# Residue replacements in a minibinder against a bacterial DUF4365 domain-containing protein

The target is a bacterial DUF4365 domain-containing protein.

Target sequence: MHANDRKARFSLAYINAVAACAGFDVVEPKVDIDSVDGMLIAHRGRRPRLEFQAKATARDVVGDEVVTFPLSLKNYDDLRMDVIVPRLLILVVLPQREEDWLTHGEDALILRHCGYWHSLAGASERENSARVTVHIPRAQRFTPEMLRTMMSWIDAKGCL

Starting minibinder: SLEAMYRRALAQLEEKQRRADREGESERRRQTIKAMLAFVDEQKGKVSIETAVGGLQFFLQLLR

A model of the two together, with the target as the first chain:
């Protein structure tokens, strides 16, 4: 398995761990047509849904206040569209060395380092570029509590 | 600090409400912002300050 494929699988594992702790299911589409790697699913309430594109990077992208990431124009355009089911970019920042991604012992399993979420809904069109650099607020950590909060809002409001 | 970020983000959402009222934006948009502010208020004290900031950032991103 190529290193980029291992990064992608590890980032999905990270997202699945957070979803499990939040009490949500994750489904993965069989085809990747519109930049959706998975959907977060509630099995209670009004059954809120949340779609995501997962990205992984081992690069030094975490600044003091923002995390930066170059997104393909296709991914940017797909994630900024006005859609019924909300969509997130989820960026999982990994250690440079693969052996540091996961530390395990009898007391803990540590997945390094952190996932960050971002909504691009309604973001401006970008022209003359194959890549769009997105600036993710560093405070937007993809935690179980944050995920539950987003899903509670979606549950309360539906397709507003 | 997270407290300062919370106050700034809340002020931005409140300004979007005032602008929507002043500029006669759609009823749907005005009601959405009103519901977002009510949700933020209901969540106060029930979630960590980090999550409260995240919730406001989520709303500001959804509103553009």
């Amino acid at each position: 398995m190529h290193a980029n494929d291992r990064k992608a699988r590890f980032s999905l594992a990270y997202i699945n761990a957070v979803a499990a702790c939040a009490g949500f299911d994750v489904v993965e589409p069989k085809v990747d047509i519109d930049s959706v790697d998975g959907m977060l699913i509630a099995h209670r309430g009004r059954r809120p849904r949340l779609e995501f594109q997962a990205k992984a990077t081992a690069r030094d992208v975490v600044g003091d206040e923002v995390v930066t990431f170059p997104l393909s124009l296709k991914n940017y355009d797909d994630l900024r569209m006005d859609v019924i089911v909300p969509r997130l970019l989820i960026l999982v920042v990994l250690p440079q060395r693969e052996e540091d991604w996961l530390t395990h012992g009898e007391d803990a399993l540590i997945l390094r380092h952190c996932g960050y979420w971002h909504s691009l809904a309604g973001a401006s069109e970008r022209e003359n570029s194959a890549r769009v650099t997105v600036h993710i607020p560093r405070a937007q950590r993809f935690t179980p509590e944050m995920l539950r909060t987003m899903m509670s809002w979606i549950d309360a409001k539906g397709c507003l | 600090s997270l407290e300062a970020m919370y106050r700034r983000a809340l002020a931005q959402l409140e300004e979007k409400q005032r602008r929507a009222d002043r500029e006669g934006e759609s009823e749907r948009r005005r009601q959405t912002i009103k519901a977002m502010l009510a949700f933020v208020d209901e969540q106060k004290g029930k979630v960590s300050i980090e999550t409260a900031v995240g919730g406001l950032q989520f709303f500001l991103q959804l509103l553009r």

All structures and outcomes here are computed predictions, and none has been confirmed by experiment.

Mutant 1 carries A35→K in the binder's second helix, where the alanine rests against target W153 and K157. Owing to this replacement, the complex is predicted neither to strengthen nor to weaken. The lysine still meets W153 but leaves K157, perhaps because like charges keep apart. The starting design remains the parent.

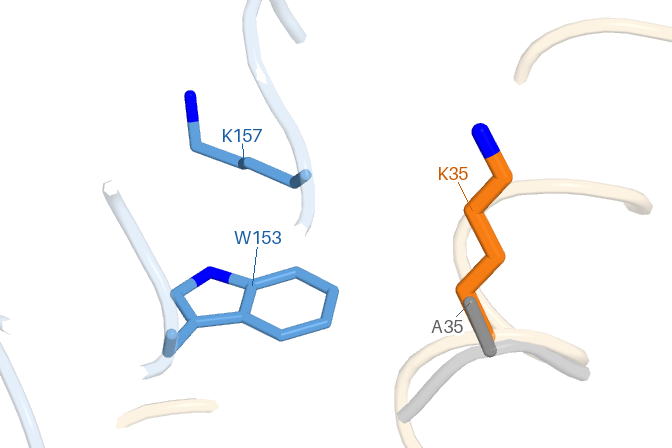
A35→K beside target W153 and K157, with the old side chain gray, the new one orange and target residues blue. Only one of the repeated predictions is pictured each time, with dashes for its possible hydrogen bonds; the text follows the consensus of the predictions, so the two can differ.

Mutant 2 combines G54→Y + Q57→N in the third helix. G54 only grazes target W117 and M146, while Q57 lies against target Q140. The predicted outcome is a greatly destabilized complex, and the pair is dropped. No reliable binding arrangement emerges. A tyrosine may not fit where glycine sat, but the asparagine could share the blame.

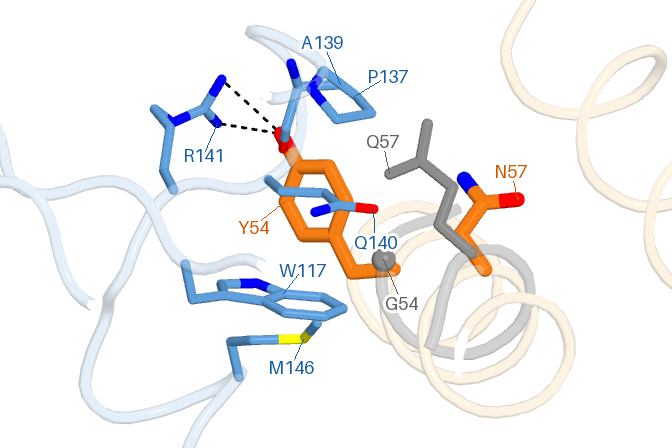
G54→Y + Q57→N with target W117, P137, A139, Q140, R141 and M146.

Mutant 3 is F39→R + G54→N. F39, in the second helix, covers target T149, S152 and W153, and G54 again starts with only faint contact. For predicted binding, the pair is highly detrimental, so the parent stays. The binder's placement becomes uncertain. Putting a charge in place of a ring that shields a tryptophan could be costly, as could crowding at position 54.

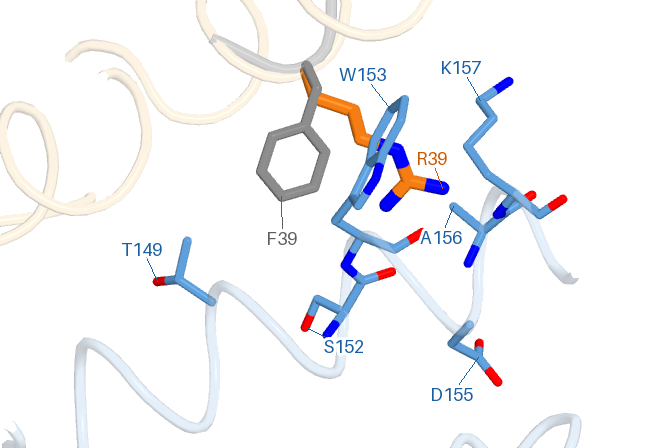
F39→R laid onto the parent's pose, near target T149, S152, W153 and K157.

Mutant 4 pairs M36→E + Q61→G. M36, in the second helix, leans on target W153. Q61, in the third, touches target H118 and S119 and hydrogen-bonds to Q140 and the S119 backbone. Modelled with the target, this mutant seems a far weaker binder and is discarded. It settles into no trustworthy pose. Glutamate is a poor partner for an aromatic face, and glycine gives up side-chain hydrogen bonds while loosening a helix, so either might be responsible.

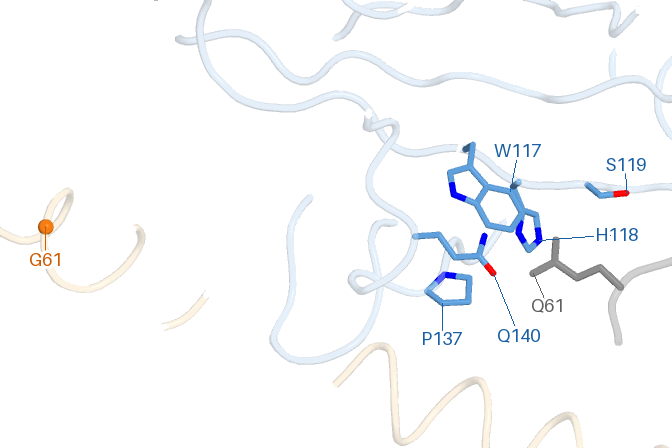
Q61→G laid onto the parent's pose, near target H118, S119 and Q140.

Mutant 5 has M5→Q in the first helix, where the methionine sits against target A139. Think of this replacement as a predicted upgrade to binding, which makes it the new parent. The glutamine only brushes A139, so the contacts do not explain the gain. A polar side chain may simply suit this edge of the interface.

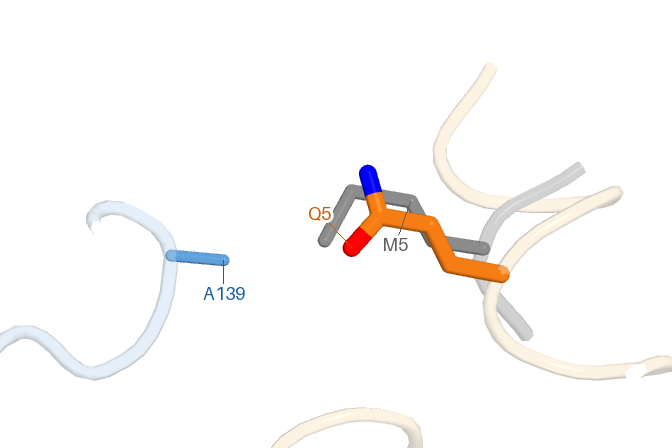
M5→Q next to target A139.

Mutant 6 introduces Q57→L in the third helix. In the current parent, Q57 makes only slight contact with target Q140. Owing to the leucine, the modelled complex strengthens, and the replacement is carried forward with M5→Q. L57 nestles against both P137 and Q140 of the target. The proline ring offers a nonpolar surface, which leucine probably covers better than a polar amide can.

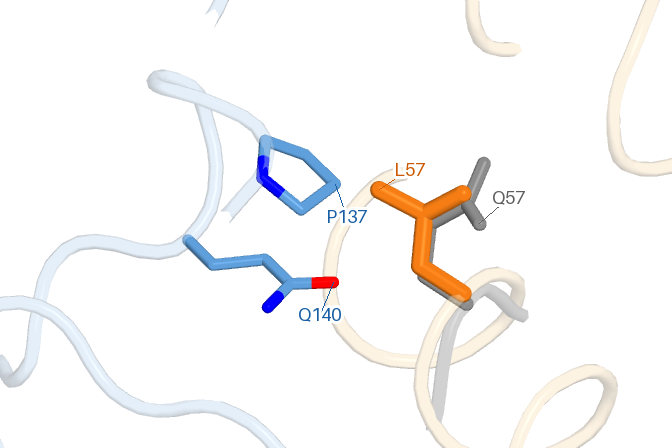
Q57→L with target P137 and Q140.

Mutant 7 makes F59→I, at a third-helix position that rests on target W153. The computed outcome is a less stable complex, and F59 is retained. Isoleucine still reaches W153, and binder F58 gains contact with target W153 and I154. However, binder R64 loses its hydrogen bond to the target S119 backbone and its contact with A123. Swapping a flat ring for a branched side chain may reseat the helix at the expense of its end.

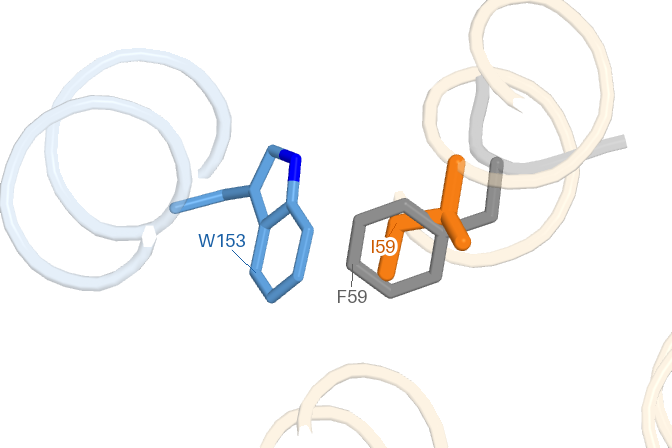
F59→I beside target W153.

Mutant 8 joins V47→K + G54→M. V47, in the loop before the third helix, lies against target E145, and G54 skims target W117 and M146. For binding to the target, the combination is predicted to be very detrimental, and it is set aside. M54 presses on M146 and binder F58 reaches target L160, but K47 hardly meets E145 despite their opposite charges. Binder S48 loses its backbone hydrogen bond to E145, while binder T51 and L57 come away from target M146 and P137, respectively. The methionine may be propping the helix off the surface, though the lysine's share is unknown.

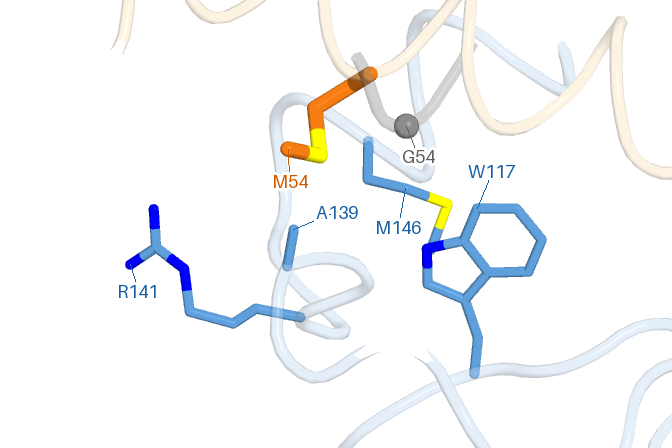
G54→M among target W117, A139, R141 and M146.

Mutant 9 carries Q43→E in the second helix, where the glutamine just reaches target T149. In the modelled complex it seems no different as a binder, so the parent keeps Q43. The glutamate does form a hydrogen bond to T149. Such a bond may only replace one made with water, leaving little net gain.

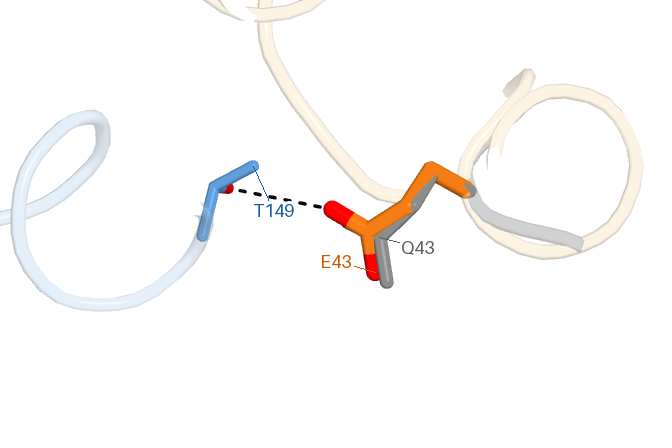
Q43→E beside target T149.

Mutant 10 has G45→S, at a binder loop position with no lasting target contact. Think of it as a large predicted downgrade, so the glycine stays. Serine does not engage the target either. Binder Q43 gains a hydrogen bond to target T149, but binder S48 loses its hydrogen bonds to target E145 and binder T51 leaves target M146. Glycine allows backbone angles that other residues resist, and the loop probably needs these to present S48.

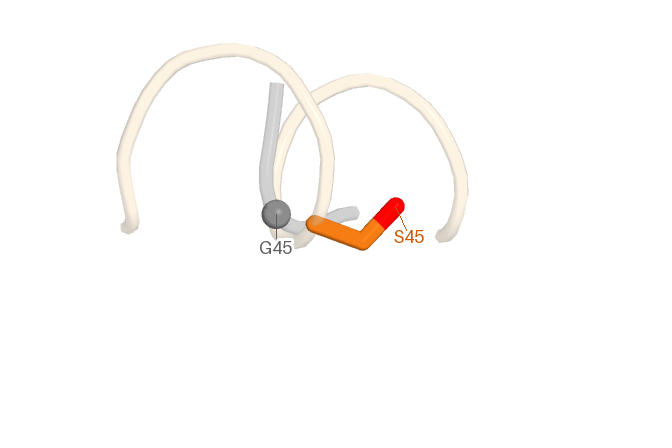
G45→S, with no target residue near enough to be drawn.

Mutant 11 makes R64→W at the binder's C-terminus. The arginine hydrogen-bonds to the target S119 backbone and lies along G122 and A123. Owing to this replacement, the predicted complex weakens, and R64 is kept. Tryptophan holds on to G122 alone. The exposed backbone of this target loop likely suits a long, flexible hydrogen-bond donor better than a rigid ring.

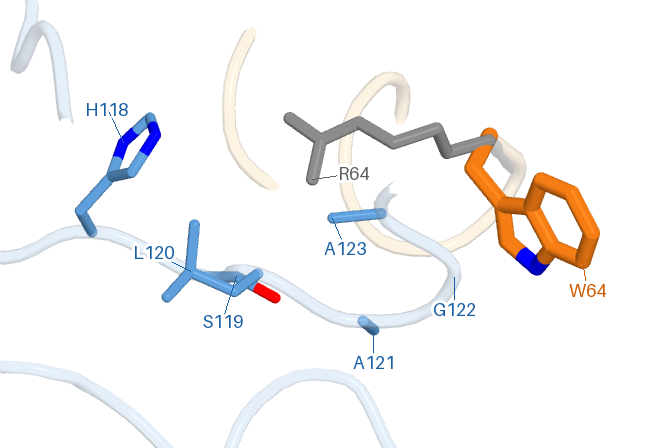
R64→W along the target stretch from H118 to A123.

Mutant 12 combines L2→H + F59→H. L2, in the first helix, grazes target A139, and F59 rests on target W153. The predicted outcome is an essentially unchanged complex, and the parent stands. H2 makes no persistent contact, while H59 stays against W153. Since isoleucine fared worse at position 59, a flat ring may matter more there than hydrophobicity, although L2→H could be masking an effect.

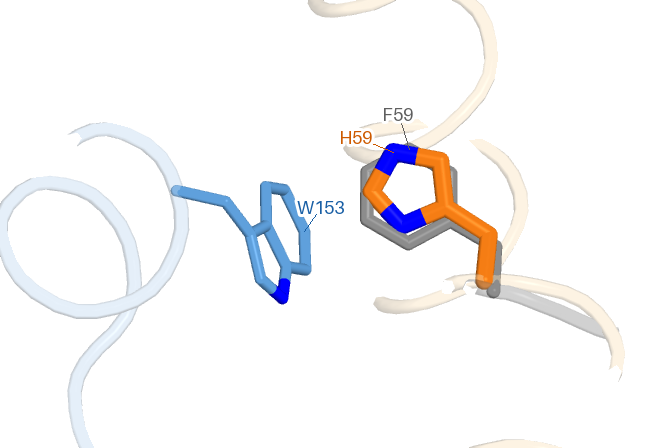
F59→H beside target W153.

Mutant 13 is K46→Q, in the binder loop, where the lysine has only glancing contact with target E145. For predicted binding, the replacement is neutral and is not adopted. Glutamine touches E145 just as lightly, suggesting that the lysine's positive charge contributes little.

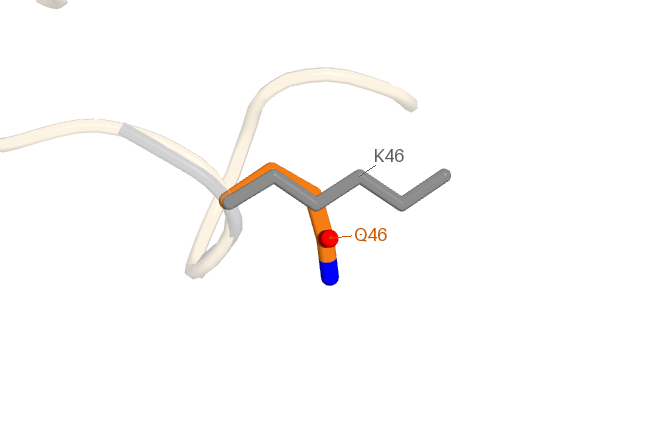
K46→Q, with no target residue within drawing range.

Mutant 14 carries G54→Q alone, at the glycine that skims target W117 and M146. Modelled with the target, it appears a much weaker binder, and the parent is unchanged. The binder shifts, with Q54 now hydrogen-bonding to target H118 and touching A123. Binder E50 loses its salt bridge to target R141, and binder L57 leaves target P137. A replacement at position 54 is thus enough by itself to do the damage, probably because the helix passes too close to the target to leave room for the side chain.

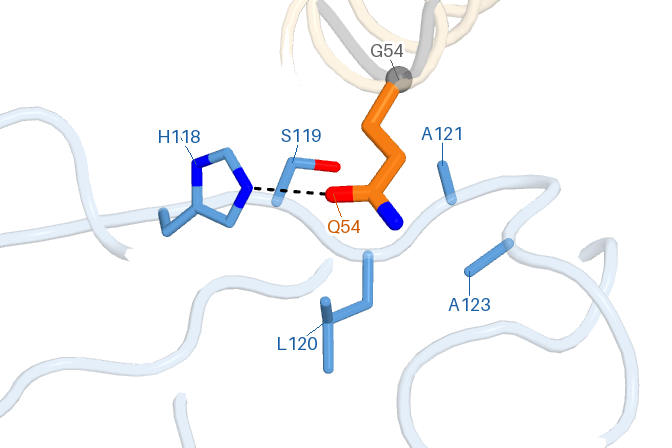
G54→Q near target H118, S119 and A123, with the parent laid onto the new pose.

Mutant 15 is G54→Q + L62→R, both in the third helix. G54 lies lightly over target W117 and M146, and L62 brushes target S119, A121 and W153. Think of the pair as a steep downgrade in predicted binding, also left behind. Q54 hydrogen-bonds to target W117 and the A139 backbone and touches Q140 and M146, while R62 bonds to the target L160 backbone. Yet binder L57 loses target P137 and Q140, and binder Q61 loses its bond to Q140. The new contacts apparently cannot repay the displaced ones. G54→Q is already very harmful alone, so all that can be said of R62 is that it brings no rescue.

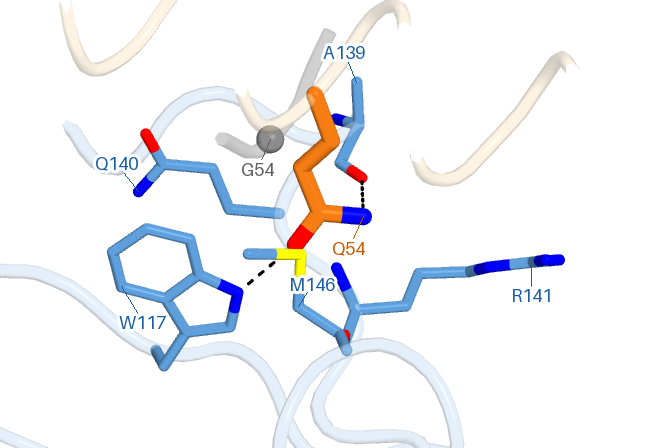
G54→Q among target W117, A139, Q140, R141 and M146.

Mutant 16 brings together G55→L + F58→W in the third helix. G55 scarcely reaches target M146, and F58 sits against target W117 and M150. Owing to the pair, the complex is predicted to strengthen, and this mutant becomes the parent. L55 meets target T149, while W58 keeps W117 and M150 and extends to W153 and I154. The larger ring plausibly fills this hydrophobic patch more fully, and leucine may add burial and steady the helix. Neither is tested alone, so the credit cannot be divided.

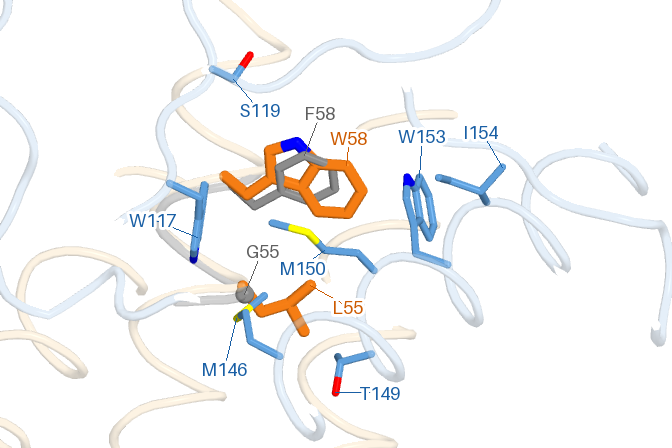
G55→L + F58→W with target W117, T149, M150, W153 and I154.

The best design overall is mutant 16, carrying M5→Q + G55→L + Q57→L + F58→W. It has a confidently modelled interface and is predicted to bind far better than the starting design.

Final sequence: SLEAQYRRALAQLEEKQRRADREGESERRRQTIKAMLAFVDEQKGKVSIETAVGLLLWFLQLLR

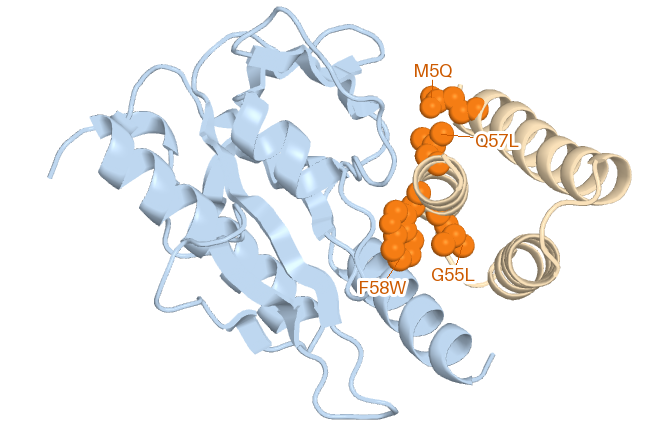
The whole final complex, with the target pale blue, the binder pale orange and side chains that differ from the start as orange spheres.

Against this target, the predictions favor nonpolar cover for the patch formed by its W117, T149, M150, W153 and I154. Binder W58 and L55 supply this together, alongside M36, F39 and a flat ring at position 59. Leucine at binder position 57 suits target P137, and glutamine is preferred to methionine at peripheral position 5.

Around that core, the favored models keep polar anchors: binder S48 and T51 on target E145, binder E50 on target R141, binder Q61 on target S119 and Q140, and binder R64 on the target backbone at S119 and A121. They favor glycine at binder positions 45 and 54, apparently for loop shape and close approach. The things to avoid are added bulk at 54, serine at 45, isoleucine at 59 and tryptophan at 64. Charges at 36 and 39 are also suspect, though seen only in paired replacements, while changing charge at 35, 43 or 46 brings no predicted gain.